# Nanobody substitutions at the surface of a bacterial GIY-YIG protein

The nanobody covers a patch of strands and flanking helices on its target, a bacterial GIY-YIG domain-containing protein. The surface mixes hydrophobic side chains, accessible backbone groups and charged residues. All structures and outcomes here are computed, not measured.

Target sequence: MDKKHFVYILKTERNTLYCGYTDDVEKRFQQHLEGKGAKYTKANKPTQIVYTKEFETKSEALKEEYRIKHKLKREQKLKLINEYQKNSRH

Starting nanobody: QVQLQESGGGLVQAGGSLRLSCAASGSSDIFGSAGWYRQAPGKEREFVAAILGGGRTVYRDSVKGRFTISRDNAKNTVYLQMNSLKPEDTAVYYCAASIFRGGEVDTYWGQGTQVTVSS

Numbering is sequential along each chain and follows no antibody scheme.

## S33N and V105W

Binder Ser33 in CDR1 hydrogen-bonds to the backbone of target Ile49, and Val105 in CDR3 rests against target Lys11, Leu78 and Ile81. With S33N and V105W, the variant ranks far lower than the start. Both residues keep their contacts and reach target Val50, but backbone bonds to target Glu26 and Gln48 disappear elsewhere. The added bulk may shift the binder, though neither substitution is isolated.

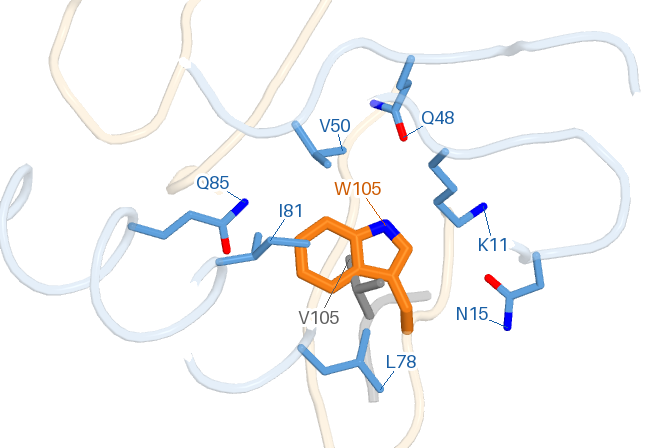
V105W near target Lys11, Val50, Leu78 and Ile81, with the old side chain gray, the new one orange and target residues blue. The close-ups each come from a single predicted structure, whose polar contacts are dashed; the text follows the consensus of the predictions, so the two can differ.

## G54H and Y59L

In CDR2, Gly54 grazes target Ser88, while the backbone of Tyr59 hydrogen-bonds to target Glu26. G54H with Y59L leaves the ranking essentially unchanged, so the start remains the running best. Binder His54 only brushes the surface, and Leu59 keeps the backbone bond.

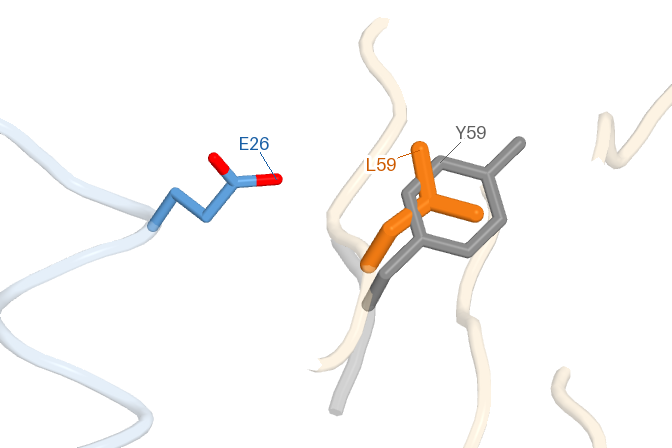
Y59L beside target Glu26.

## Y59L

Alone, Y59L removes the ring from the residue whose backbone binds target Glu26. Predicted binding again holds steady, and the substitution is not kept. The bond persists, which suggests that the tyrosine side chain contributes little.

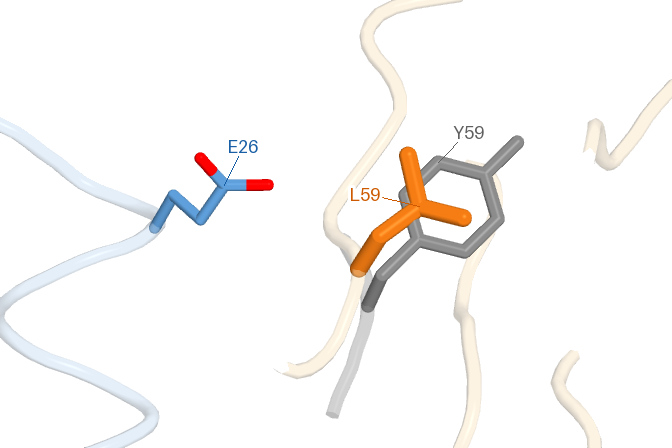
The single substitution Y59L with target Glu26.

## S33F, G54L, A96S and A97R

S33F and A96S replace residues that hydrogen-bond to target Ile49 and Gln48, respectively, while G54L and A97R replace marginal contacts. The variant ranks about level with the start and is set aside. Its pose differs, however: binder Phe33 lies against target Phe29 and Leu33, and the other new residues make no lasting contact. A similar rank can thus conceal a different interface.

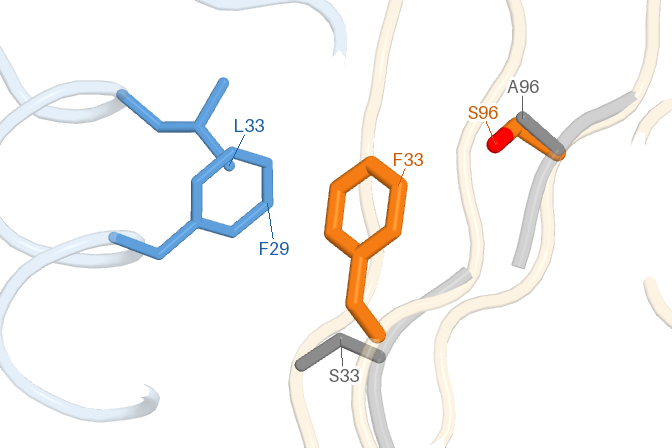
S33F and A96S with target Phe29 and Leu33, the old binder overlaid on the new pose.

## S98R

Binder Ser98 hydrogen-bonds to target Gln48 and Gln85 through its backbone, and to Gln48 through its hydroxyl. S98R is strongly disfavored by the calculation. The binder adopts another pose, in which Arg98 merely skims target Thr47. Arginine is probably too large for the space that serine occupies.

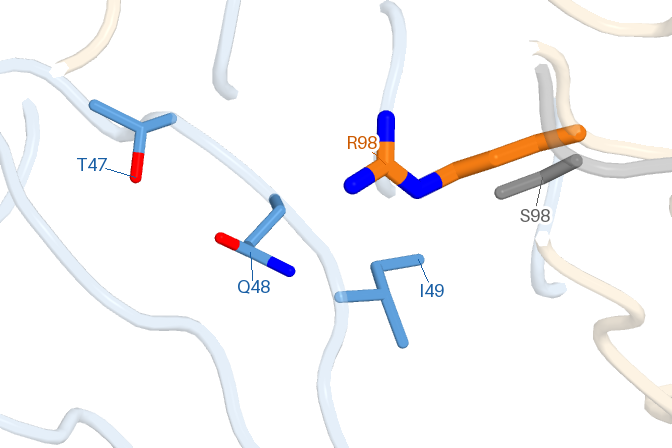
S98R with target Thr47, Gln48 and Ile49, the old binder overlaid on the new pose.

## S33T and G53P

Binder Ser33 bonds to the backbone of target Ile49, and the backbone of Gly53 bonds to target Tyr84. Together, S33T and G53P rank higher than the start and form the new running best. Thr33 preserves its bond while fitting against target Gln48 and Ile49. Pro53 trades the glycine's bond for packing against target Tyr84 and Gln85. Both plausibly improve the fit with little added bulk, but their shares cannot be separated.

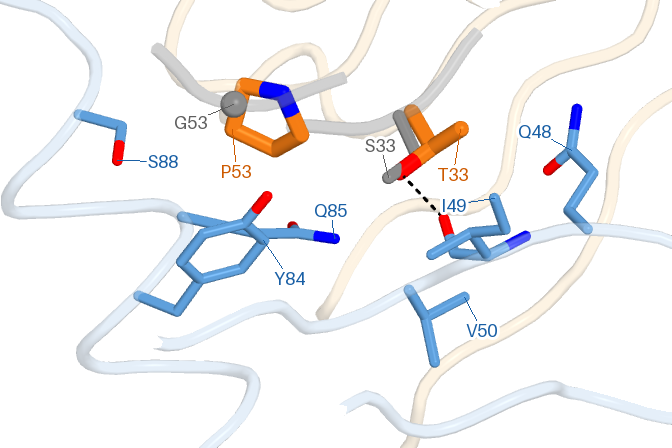
S33T and G53P among target Gln48, Ile49, Tyr84 and Gln85.

## G54N, V58L, F100Y and V105L

G54N alters a marginal contact, and V58L a residue lying against target Glu26. F100Y and V105L replace CDR3 side chains that both touch target Leu78. The calculation shows no real preference, and the running best stands. Binder Leu58 adds target Val25, and Leu105 exchanges target Leu78 for Val50, but binder positions 98 and 100 lose their backbone bonds to target Gln85. Gains and losses may cancel.

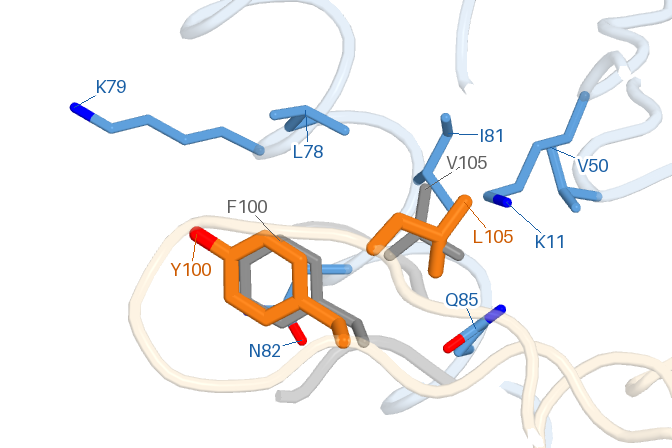
V105L and F100Y near target Val50, Leu78, Ile81 and Asn82.

## I30L, F100G, E104A and T107V

Binder Phe100 covers target Leu78 and Asn82, Glu104 forms a salt bridge with target Arg74, and Thr107 hydrogen-bonds to target Lys11. Ile30 has no stable partner. Combining I30L, F100G, E104A and T107V is predicted to diminish binding sharply. The ring packing, salt bridge and hydroxyl bond all vanish, although Val107 still touches target Lys11. These CDR3 losses are the likely cause, taken as a group.

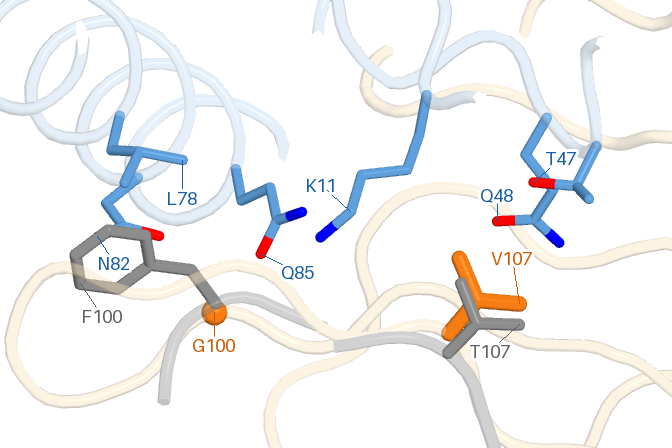
F100G and T107V with target Lys11, Leu78, Asn82 and Gln85.

## I30Y, A97H, I99Q and T107W

I30Y, A97H and I99Q replace residues with little or no target contact, while T107W removes the hydroxyl that binds target Lys11. This variant ranks far below the running best. Binder Tyr30 reaches target Gln85, Lys86 and Arg89, and Trp107 meets target Gln48, but Thr33 loses its packing against target Gln48 and Ile49. The larger side chains may loosen the fit along that strand.

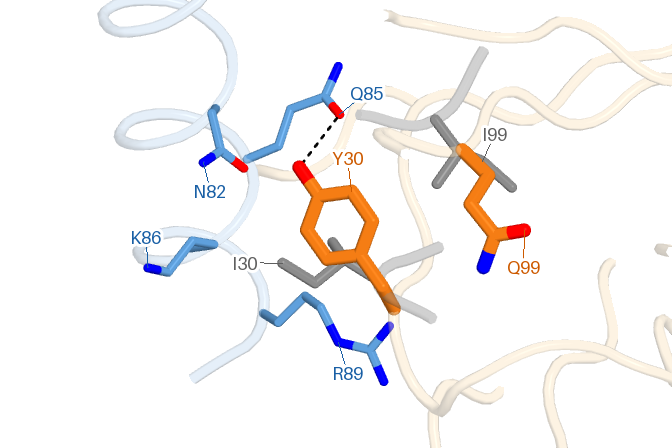
I30Y and I99Q near target Gln85, Lys86 and Arg89.

## Y59F and I99L

Binder Tyr59 holds target Glu26 through its backbone, and Ile99 scarcely reaches target Gln85. Y59F with I99L makes little difference to the ranking and is not adopted. Phe59 retains the bond, Leu99 has no consistent contact, and the bonds around target Gln48 rearrange. Neither side chain appears to bear much of the interface.

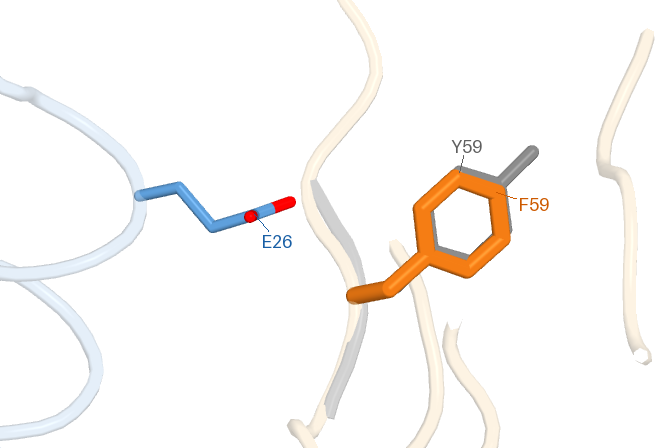
Y59F beside target Glu26.

## L52Y and D106E

Binder Leu52 sits against target Ile49, whereas Asp106 only grazes target Lys11. The calculation heavily disfavors L52Y with D106E. Tyr52 keeps target Ile49 and adds Val25, and Glu106 remains peripheral, so the contacts do not explain the drop. Crowding by the aromatic ring is one possibility.

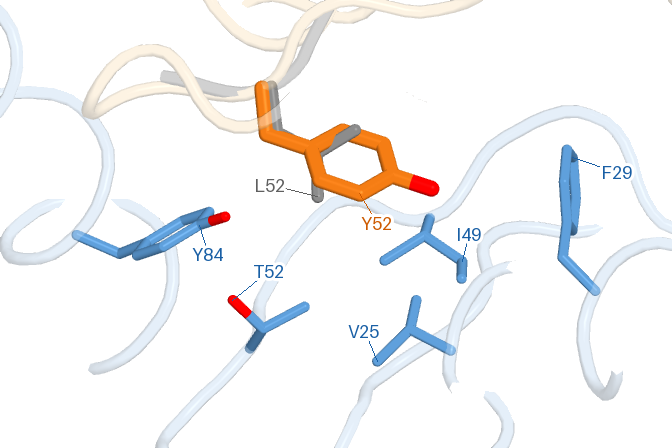
L52Y among target Val25, Phe29, Ile49 and Thr52.

## I30S

I30S places a small polar residue at a CDR1 position that lacks a persistent target contact. Predicted binding is about the same, leaving the running best in place. Ser30 touches target Arg89 and bonds to it through the binder backbone, but Thr33 loses packing against target Gln48 and Ile49, perhaps offsetting the gain.

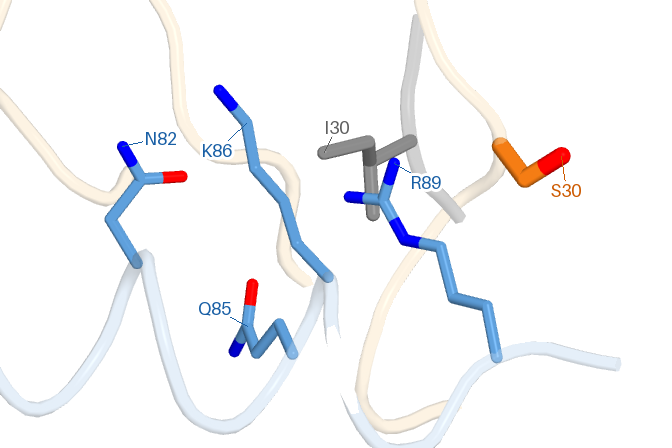
I30S near target Gln85, Lys86 and Arg89.

## R56M

Binder Arg56 in CDR2 lies against target Phe6 and Val25, with no salt bridge. R56M is predicted to boost binding and joins the running best. Met56 touches the same residues. Methionine likely suits this hydrophobic patch because it offers a long, flexible chain without a charge to desolvate.

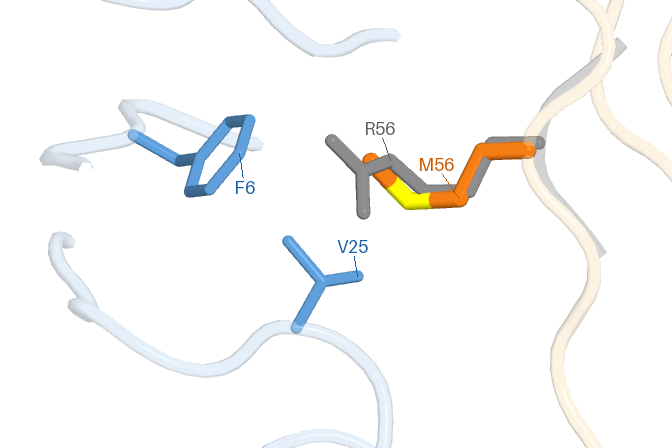
R56M beside target Phe6 and Val25.

## G32R, P53A, G54L and S98K

G32R and G54L enlarge glycines at the fringe of the interface. P53A removes the ring resting on target Tyr84 and Gln85, and S98K replaces the serine bonded to target Gln48 and Gln85. The variant ranks much lower, and no reliable pose emerges. A long cation at binder position 98 may be responsible, as with S98R, but the other substitutions could contribute.

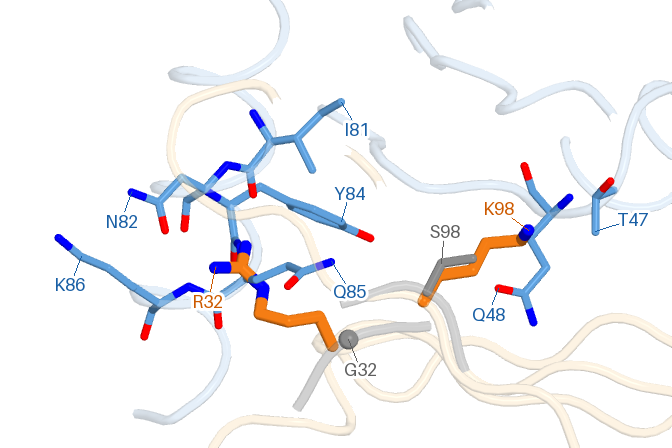
S98K and G32R with target Gln48, Tyr84 and Gln85, the variant overlaid on the earlier design's pose.

## F31L, G54D, F100Y and V105L

F31L and G54D alter residues with little or no target contact. F100Y changes the ring on target Leu78 and Asn82, and V105L the side chain against target Lys11, Leu78 and Ile81. The calculation favors this variant, which becomes the running best.

Binder Asp54 hydrogen-bonds to target Thr52 and leans on target Tyr84, while Leu31 just reaches target Arg89. Tyr100 keeps the ring's packing, and Leu105 shifts from target Leu78 to Val50. F100Y and V105L brought no net gain alongside G54N and V58L, which makes Asp54 a plausible contributor, although no variant isolates it.

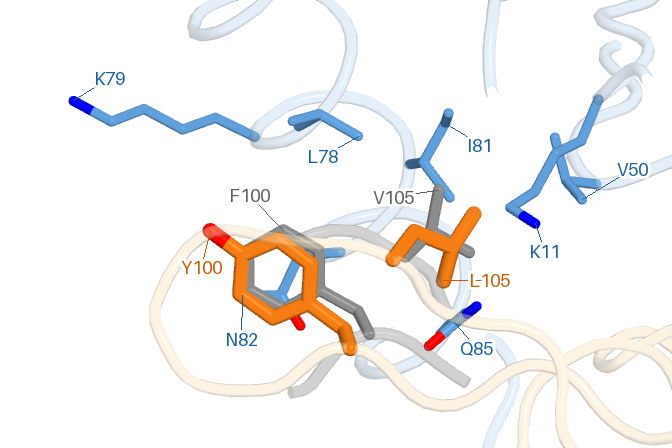
V105L and F100Y with target Lys11, Val50, Leu78 and Asn82.

## L52T, Y59N, L105I and D106G

Binder Leu52 contacts target Ile49 and Thr52, and Leu105 contacts target Lys11, Val50 and Ile81. Tyr59 bonds to target Glu26, and Asp106 is peripheral. L52T, Y59N, L105I and D106G together are predicted to diminish binding greatly. Asn59 adds a bond to target Glu26, but binder position 52 loses its packing, Ile105 leaves target Val50 and Ile81, and Asp54 releases target Thr52. The new polar contacts probably cannot replace the lost fit.

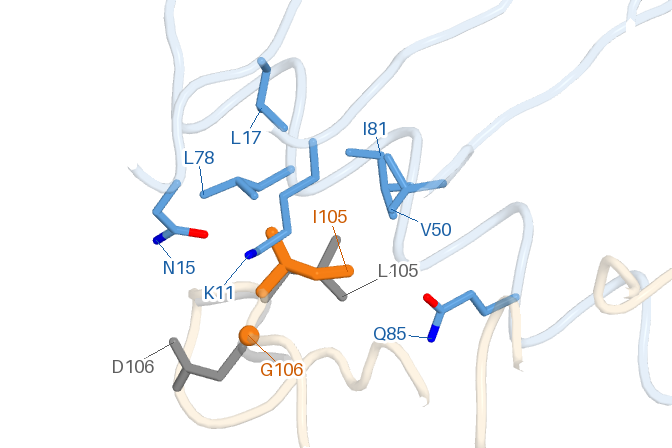
L105I and D106G near target Lys11, Asn15, Val50 and Leu78.

## I30S, V58L, S98T and L105V

Binder Ile30 now touches target Arg89, Val58 lies on target Glu26 and Ile49, Ser98 makes only glancing contacts, and Leu105 meets target Lys11, Val50 and Ile81. With I30S, V58L, S98T and L105V, the variant ranks on a par with the running best, which is retained. Ser30 gains a backbone bond to target Gln85, Leu58 adds target Val25, and Val105 returns to target Leu78. Thr98 stays marginal, apparently small enough to be tolerated.

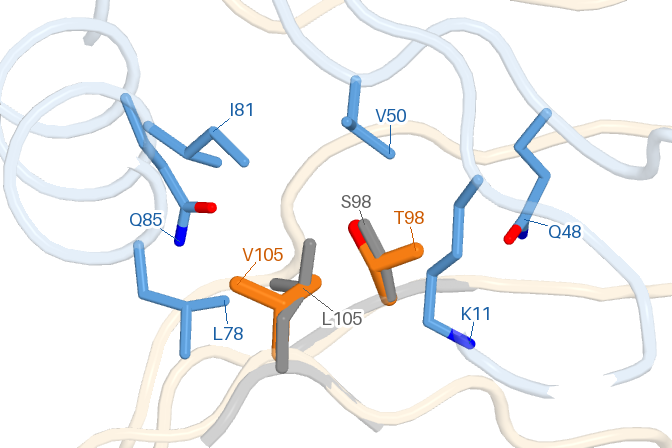
L105V and S98T with target Lys11, Gln48, Val50 and Leu78.

## The resulting design and its interface

The best design overall carries F31L, S33T, G53P, G54D, R56M, F100Y and V105L. It ranks far higher than the start, and its interface is predicted with confidence.

Final sequence: QVQLQESGGGLVQAGGSLRLSCAASGSSDILGTAGWYRQAPGKEREFVAAILPDGMTVYRDSVKGRFTISRDNAKNTVYLQMNSLKPEDTAVYYCAASIYRGGELDTYWGQGTQVTVSS

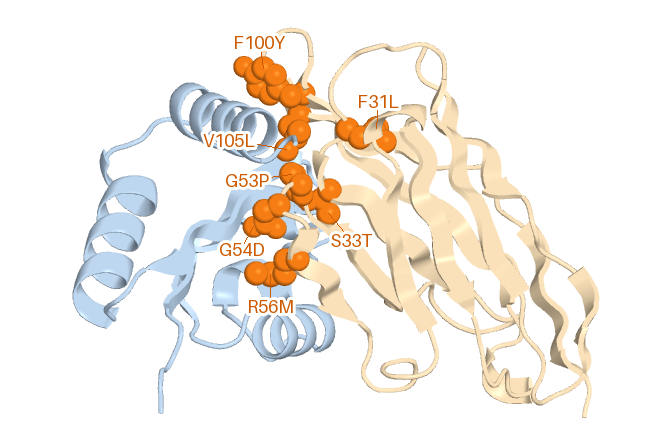
The final complex, with the target pale blue, the binder pale orange and side chains that differ from the start as orange spheres.

The predictions favor compact side chains against the target strand around Gln48 and Ile49 and the neighboring helix at Tyr84. On the binder, these are threonine at 33, leucine at 52, proline at 53 and aspartate at 54, all assessed in combinations. The clearest single preference is for uncharged methionine over arginine at binder position 56, facing target Phe6 and Val25.

In CDR3, the favored designs have an aromatic ring at 100 over target Leu78, valine or leucine at 105, Glu104 paired with target Arg74, and Thr107 bonded to target Lys11. Framework residues Tyr37, Glu44, Phe47 and Lys64 also contact the target but are never varied. Binder position 59 acts through its backbone and accepts leucine or phenylalanine.

The predictions argue against a long cation at binder position 98 and against stripping the CDR3 contacts. More tentatively, they disfavor tryptophan at 105 or 107 and tyrosine or threonine at 52. They reward modest additions that preserve the existing fit more than bulky side chains that simply reach further.